The starting design is a nanobody set against an N-acetyltransferase, which it meets with all three CDR loops and part of its framework.

Target sequence: MALRVADNPGKSRFEIFDAAEEGGAEEVAGFAEYHLYRDQIAFIHTEVDPRFGGRGLGGALARAALDAARERELAVLPFCPFIRGWIGKHPEYVDLVPEGERPRFGF

Starting nanobody: QWQLVESGGGLVQAGGSLRLSCTASGFTLSSYDVGWYRQTAGNEREWVAFILANGSTFYADSVKGRFTISRDNAKNTVYLQMNSLKPEDTAVYYCAAKSVDSGSASWGQGTPVTVSS

Backbone model:
């Protein structure tokens, strides 16, 4: 079953949901909090609820948030270490980070 | 047990300075990225400054040139030096130490800063 990630602009975060049982409500299983600045999105905090661990939720959340940033033509500032570490393991996403900032994030 | 404690907040007149401290106990802060955040009542928290484990520093546009984040590993402490304070800097200030492995943070309890005009 595909993991669902949605932008919640009212809380300035991407949210990943667990798969709900039939008739049950989905739960937010994790989120990536952001702040928008001009043409940039800063990822400042990421959490995945440990109850949902072992399902690849963090990686799915990071990929969806970064893909959304690319689609929106936003440069990414990965202040949160989870998304920054994920970019390091997926170097095809480094181009989202402004070239002049890359060395400061360790890229 | 792991703890972060913020200190150094208070009441200050506009144009004044404060230095906030974020001190860790139970773990070594030098291997963590540390961020300062602030929050006013009824609003989402706002990041202020960030110092990475590699020593790189970053500042929100609203504080650039006025605030300086620094790390003293011997004291297991990160500082936020706040100069040229404005009433809009009034908030509760929090520090957080963040780890790649956990995907989460240890947060302090917050230290209130009030800047009067």
């Amino acid at each position: 079953m595909a993991l669902r990630v949605a932008d919640n602009p009212g809380k300035s975060r991407f949210e990943i949901f667990d798969a709900a049982e039939e008739g049950g409500a989905e739960e937010v299983a994790g989120f990536a909090e952001y702040h928008l600045y001009r043409d940039q999105i800063a990822f400042i905090h990421t959490e995945v609820d440990p109850r949902f661990g072992g399902r690849g939720l963090g990686g799915a959340l990071a990929r969806a948030a970064l893909d959304a940033a690319r689609e929106r033509e936003l440069a990414v500032l990965p202040f949160c270490p989870f998304i920054r570490g994920w970019i390091g393991k997926h170097p095809e996403y480094v181009d989202l980070v402004p070239e002049g900032e890359r060395p400061r994030f360790g890229f | 047990q792991w703890q972060l404690v913020e200190s150094g907040g208070g009441l200050v007149q506009a144009g004044g300075s404060l230095r906030l401290s974020c001190t860790a106990s139970g773990f070594t802060l030098s291997s963590y990225d540390v961020g300062w955040y602030r929050q006013t009542a009824g609003n989402e928290r706002e990041w202020v400054a960030f110092i990475l484990a590699n020593g790189s520093t970053f500042y929100a546009d609203s504080v650039k040139g006025r605030f300086t984040i620094s790390r003293d590993n011997a004291k297991n402490t990160v500082y936020l030096q706040m100069n040229s304070l404005k009433p809009e800097d009034t908030a509760v200030y929090y520090c957080a130490a963040k780890s790649v492995d956990s995907g989460s943070a240890s947060w302090g309890q917050g230290t209130p800063v009030t800047v009067s005009s």

Every structure and binding effect described here is computed rather than measured. Residues are numbered sequentially along each chain, not by an antibody scheme.

In CDR2, F50, L52 and F58 cover a patch formed by target F79, R84, R104 and F105. In CDR1, D33 makes a salt bridge with target R84, while CDR3 reaches target I44, H45 and P81. Framework residues Y37 and W47 also meet target I44, and binder E44 lies near the like charge of target E33. Each step swaps several binder residues in the best design so far.

The first step combines T57Y, F58Y and K98L. The T57 backbone hydrogen-bonds to target R104, F58 rests against target F79, R104 and F105, and K98 hydrogen-bonds to target H45 and the I44 backbone. Predicted binding is much weaker, and no reliable pose emerges. Leucine cannot make lysine's side-chain hydrogen bonds, which may contribute.

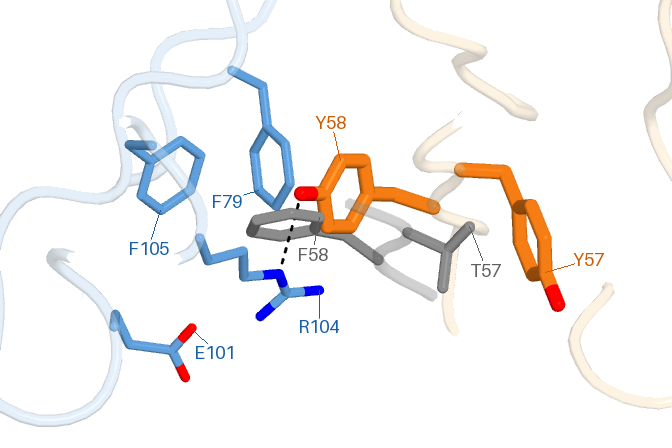
Binder swaps F58Y and T57Y, with old side chains gray and new ones orange, beside target F79, R104 and F105 in blue. These views use one predicted model apiece and draw its polar contacts as dashes; the text follows the consensus of the predictions, so the two can differ.

Next come S56D, F58H and V100M. S56 hydrogen-bonds to the backbone of target R104, F58 covers the neighboring aromatic patch, and V100 touches target P81. The predicted effect is strongly negative. The variant cannot be placed with confidence, though histidine may be too polar for that patch.

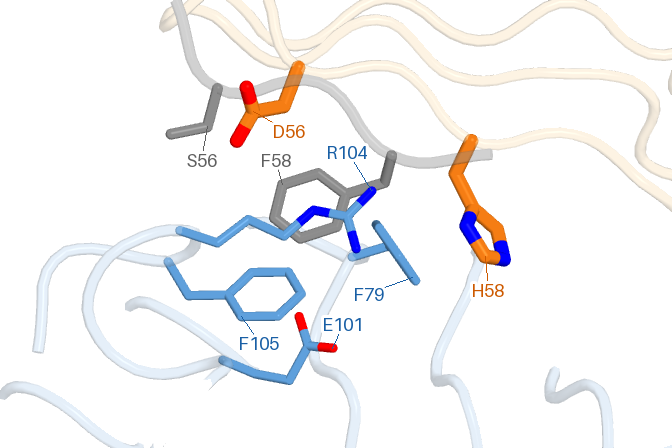
F58H and S56D near target F79, R104 and F105.

Step three changes CDR3 with K98Q, V100A and G103F. K98 bonds to target I44 and H45, V100 meets target P81, and G103 only grazes target T46, E47, V48 and F82. Predicted binding is stronger, and all three swaps carry forward. F103 now lies against those four residues and target G58, while Q98 keeps the hydrogen bond to target H45 and A100 makes little contact. Binder D61 gains a hydrogen bond to target Y37, and binder E44 no longer sits near target E33. Filling the space that glycine leaves between a target strand and nearby helices is a plausible source of the gain.

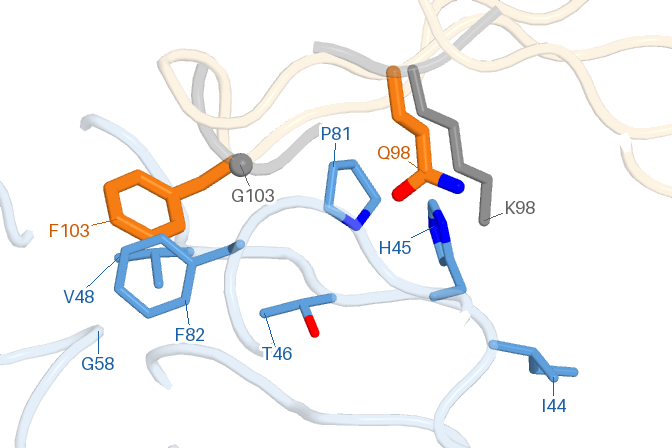
G103F and K98Q with target H45, T46, V48, P81 and F82.

F50M, L52I and F103Y follow. F50 contacts target I44 and F79, L52 contacts target R84 and F105, and F103 fills the site by target V48 and F82. The predicted effect is negative. I52 keeps the same partners, but M50 hardly reaches its own. Y103 gains a backbone hydrogen bond with target V48 yet packs less widely, and binder Q98 loses target H45. Looser packing probably contributes.

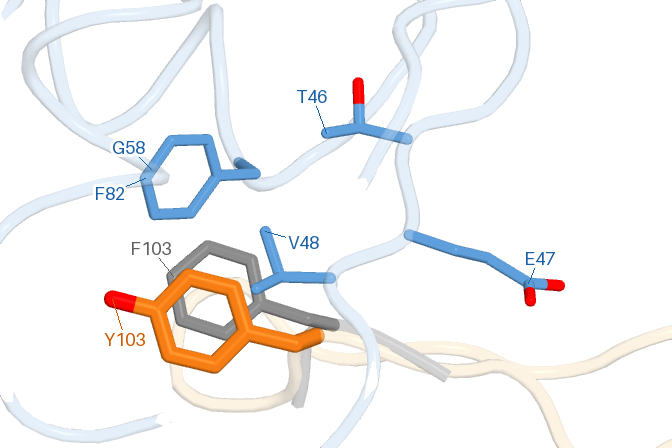
F103Y among target T46, V48, G58 and F82.

Step five brings D33V, F50I and F103I. D33 touches target P81 and pairs with R84, while the two phenylalanines sit as before. Predicted binding becomes much stronger, making this the best design so far. V33 retains target P81, and I50 retains target I44 and F79. I103 keeps all of the ring's partners and adds a backbone hydrogen bond with target V48. In the framework, Y37 gains a hydrogen bond to target H45 and E44 a salt bridge with target K11, although some contacts with target F79, R84 and R104 disappear. The R84 salt bridge appears dispensable here, and compact aliphatic side chains may let the backbones settle closer.

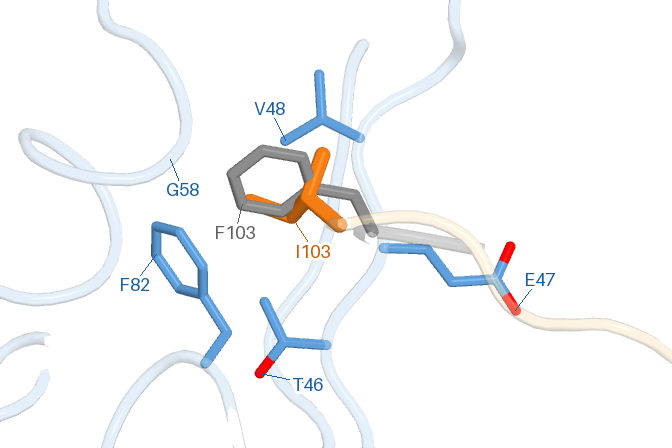
F103I beside target T46, V48, G58 and F82.

The next swaps are A53I, F58Q and I103F. A53 has no lasting target contact, F58 now lies on target H35, A42, I44 and F79, and I103 both packs and bonds at target V48. Predicted binding is much weaker. Without a dependable pose, contacts cannot say why.

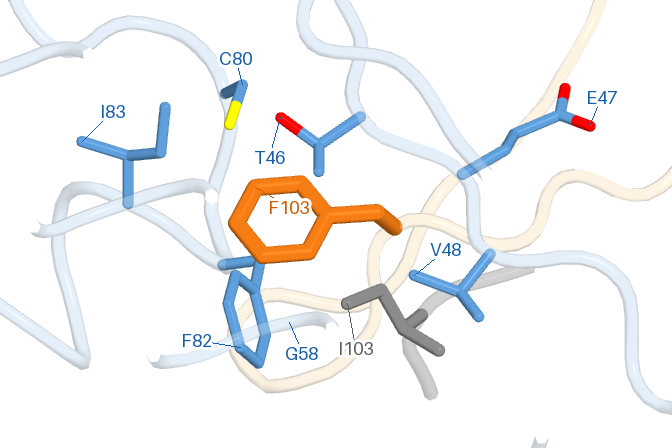
I103F overlaid on the earlier pose, near target T46, V48 and F82.

Step seven repeats A53I and F58Q from the same design, now with I103L and with S31L, at another position lacking steady contact. The predicted effect is positive, and all four swaps are kept. Q58 hydrogen-bonds to target Y37 and R104 while still touching F79, and binder Y59 and D61 also engage target Y37. L103 holds target T46, V48 and F82 and preserves the backbone bond. L31 and I53 find no steady partner, and the framework bonds to target H45 and K11 are lost. Comparison with step six suggests that leucine suits position 103 better than phenylalanine, although S31L also differs.

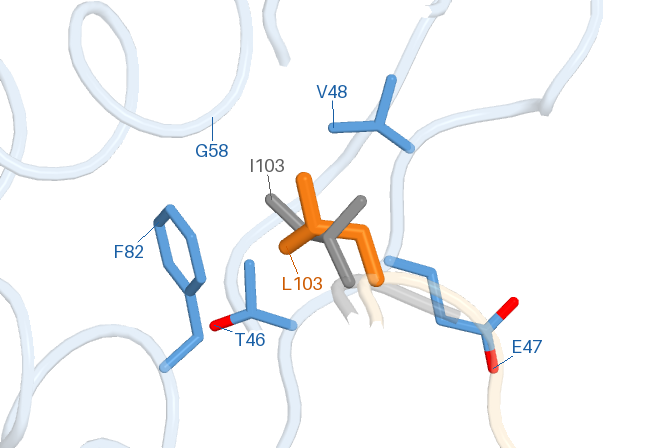
I103L with target T46, V48 and F82.

Q98H, A100M and A105H then enlarge three CDR3 side chains. Q98 hydrogen-bonds to target H45 and the backbone of I44 and T46, while A100 touches target P81 and A105 target E47. The result is much weaker predicted binding, with no trustworthy pose. Crowding or loss of the glutamine's bonds could be responsible.

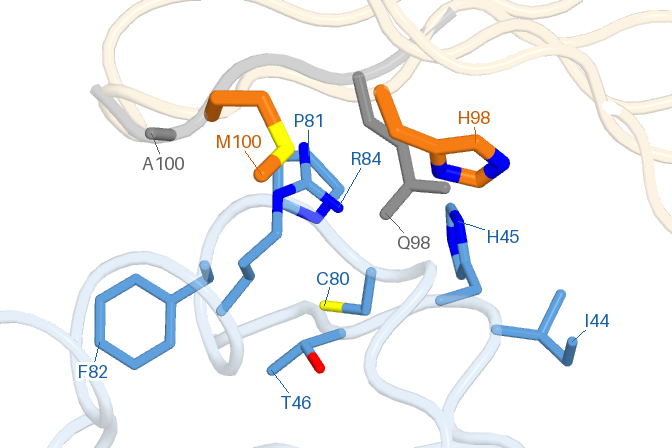
Q98H and A100M overlaid on the earlier pose, by target I44, H45, T46 and P81.

Step nine makes I50E, L52F, Y59F and S104G. I50 and L52 cover target F79, the Y59 backbone bonds to target Y37, and S104 skims target V48 and P50. The predicted effect is strongly negative. The placement is uncertain, but burying a carboxylate against target F79 would probably be costly.

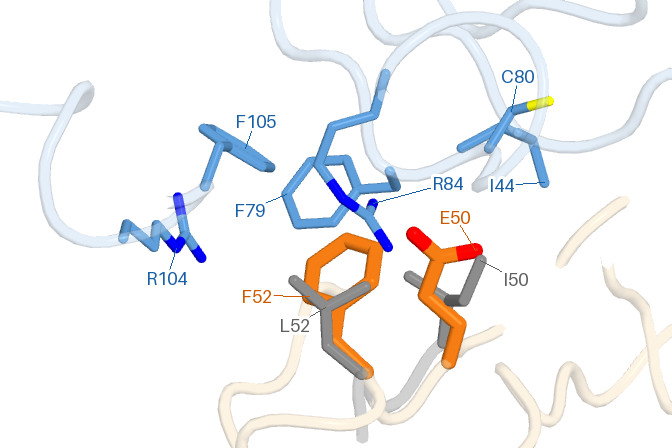
L52F and I50E overlaid on the earlier pose, by target I44, F79 and F105.

A100T, L103V and A105V put beta-branched residues where the binder meets target P81, V48 and E47, respectively. Predicted binding is weaker. T100 only brushes target P81, V105 adds contact with target H45, and V103 still packs but lacks the backbone bond to target V48. The added packing may not repay those losses.

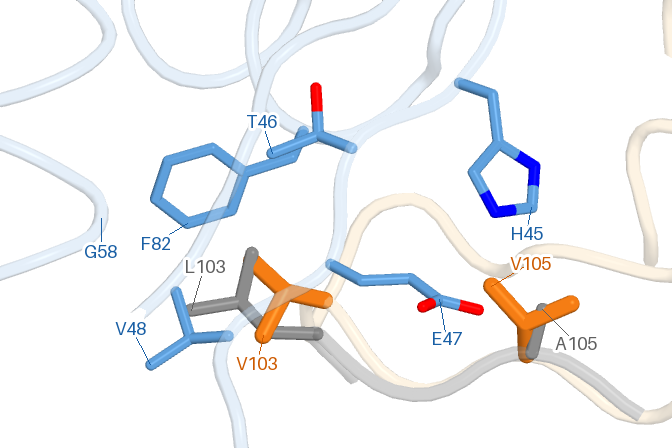
L103V and A105V along target H45, T46, E47 and V48.

Step eleven tries I50M, L103M and A105Y. I50 rests on target F79, L103 on target T46, V48 and F82, and A105 on target E47. A large negative predicted effect follows, and the pose is unresolved. Flexible methionines may fit less snugly than the branched residues, or tyrosine may lack room.

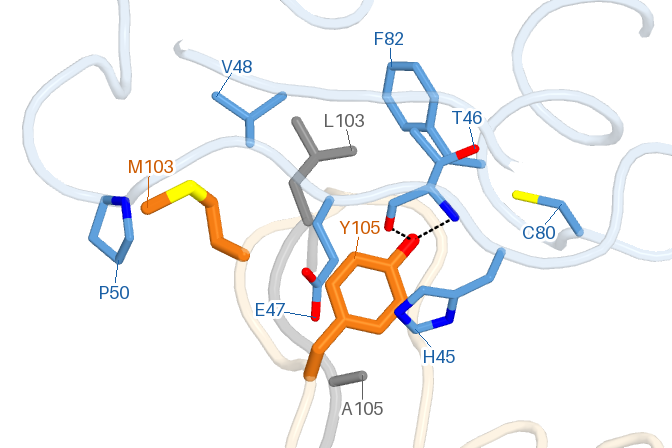
L103M and A105Y near target E47, V48 and F82.

Next are V33T, L52W, S56N and L103V. V33 touches target P81, L52 spans target F79 and F105, S56 hydrogen-bonds to target R104, and L103 holds target V48. Predicted binding is far weaker. No clear pose identifies the cause, though tryptophan's bulk is one candidate.

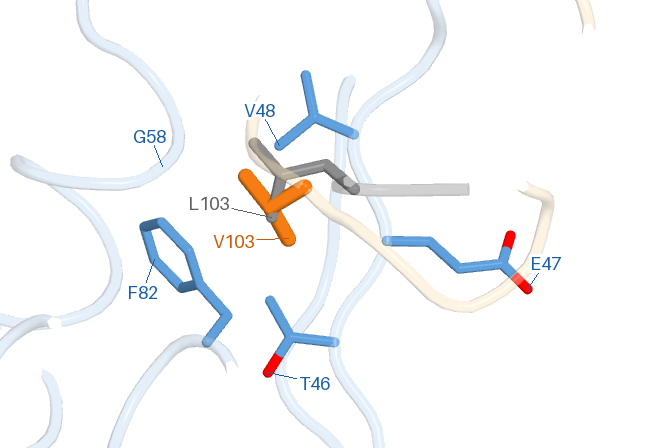
L103V beside target T46, V48 and F82.

T57P, Y59H and L103F alter residues whose backbones hydrogen-bond to target R104, Y37 and V48, respectively. The predicted effect is strongly negative, leaving no reliable contacts to inspect. Proline restricts the backbone and lacks an amide hydrogen, so it may distort CDR2.

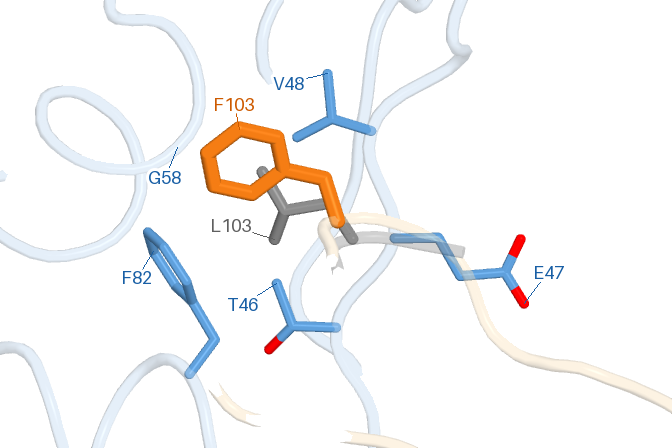
L103F with target T46, V48, G58 and F82.

Step fourteen combines Q98R, A100V and A105I. Q98 bonds along the target strand from I44 to T46, with the alanines against target P81 and E47. Predicted binding is much weaker, and the complex is poorly defined. As in step eight, larger side chains may overfill this region.

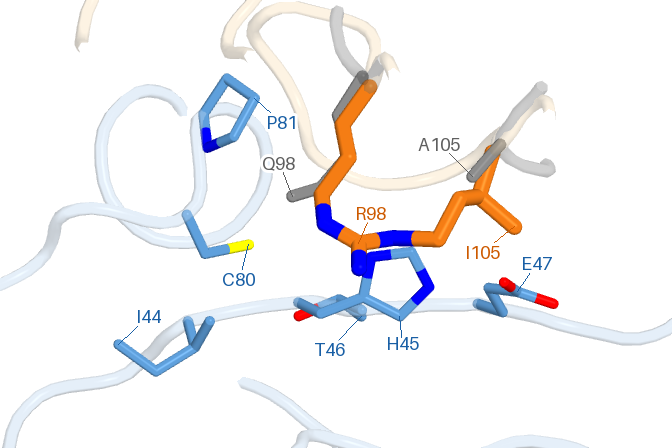
Q98R and A105I overlaid on the earlier pose, by target I44, H45, T46 and E47.

L52V, S56L, S99T and S104G come next. L52 contacts target F79 and F105, S56 bonds to target R104, and S99 and S104 touch the target only lightly. The predicted effect is large and negative. V52 loses target F105, and although L56 packs against target F79, R104 and F105, the hydrogen bonds from T57 to target R104 and from Q58 to target Y37 vanish. New hydrophobic contact seems a poor substitute for this polar network.

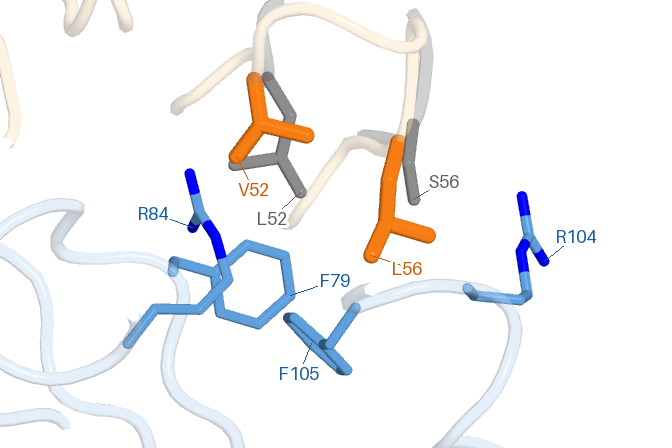
L52V and S56L against target F79, R104 and F105.

Step sixteen introduces N54D, T57N and Q98L. N54 and T57 hydrogen-bond with target R104, and Q98 with target I44, H45 and T46. Predicted binding comes out weaker. N57 keeps its backbone bond, but D54 scarcely reaches target R104, and binder S56 and Q58 lose bonds to target R104 and Y37. L98 packs against target H45 and P81 without hydrogen bonding. New framework contacts with target E33 and K11 apparently fail to compensate.

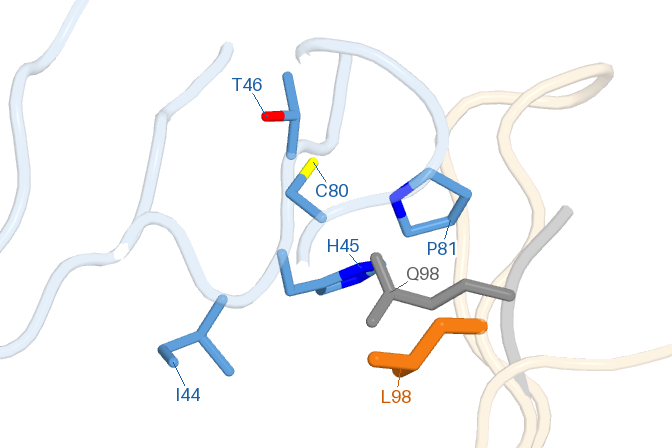
Q98L beside target I44, H45, T46 and P81.

V33D, Q98F and S99D all lie near target P81, which V33 and Q98 press against and S99 grazes. Predicted binding is far weaker. D33 does not recover its salt bridge with target R84, F98 merely packs against target H45, and D99 has no steady partner. Binder Q58 also loses target Y37. Lost hydrogen bonds and unpaired charges are likely costs.

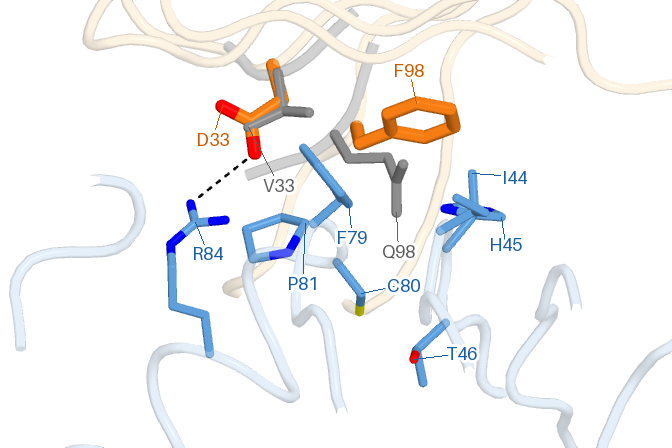
Q98F and V33D near target H45, F79, P81 and R84.

Step eighteen makes L52F, S56W, Q58E and L103H. L52 covers target F79 and F105, S56 and Q58 bond to target R104, and L103 sits by target V48 and F82. The predicted effect is strongly negative, with no credible pose. Added bulk in CDR2 and a polar ring at position 103 are possible causes.

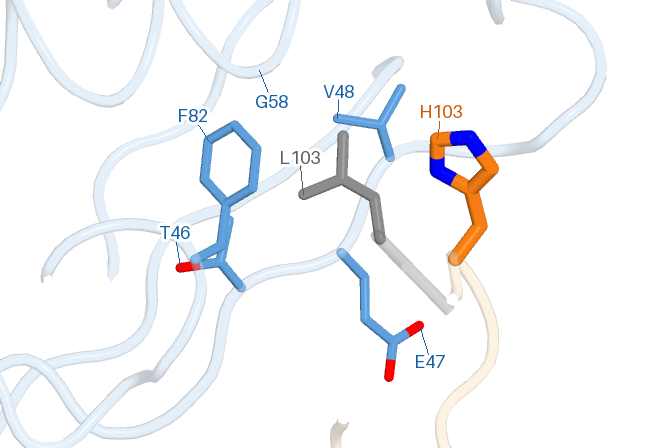
L103H overlaid on the earlier pose, by target T46, V48 and F82.

The best design overall comes from step seven, with a confidently modelled interface and much stronger predicted binding than the start. It carries S31L, D33V, F50I, A53I, F58Q, K98Q, V100A and G103L.

Final nanobody: QWQLVESGGGLVQAGGSLRLSCTASGFTLSLYVVGWYRQTAGNEREWVAIILINGSTQYADSVKGRFTISRDNAKNTVYLQMNSLKPEDTAVYYCAAQSADSLSASWGQGTPVTVSS

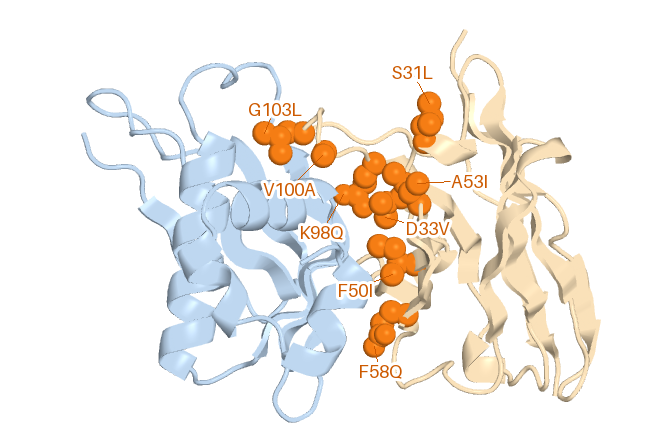
The whole final complex, with the target pale blue, the binder pale orange and side chains that differ from the start as orange spheres.

Because the swaps come in groups, preferences at single positions remain inferences. In CDR3, the predictions favor leucine or isoleucine at 103, packed against target T46, V48 and F82 with a backbone bond to V48. They favor glutamine at 98, whose amide can both donate and accept hydrogen bonds along target I44 to T46, and small residues at 100 and 105. Over target F79, P81 and F105, they favor medium aliphatic side chains at binder 33, 50 and 52. Toward target R104 and Y37, they favor neutral polar residues at binder 54, 56 and 58, supported by backbone bonds from 57 and 59. They disfavor combinations that put acidic groups on the hydrophobic patch, add bulky rings to CDR2, enlarge the CDR3 alanines or trade these hydrogen bonds for packing alone.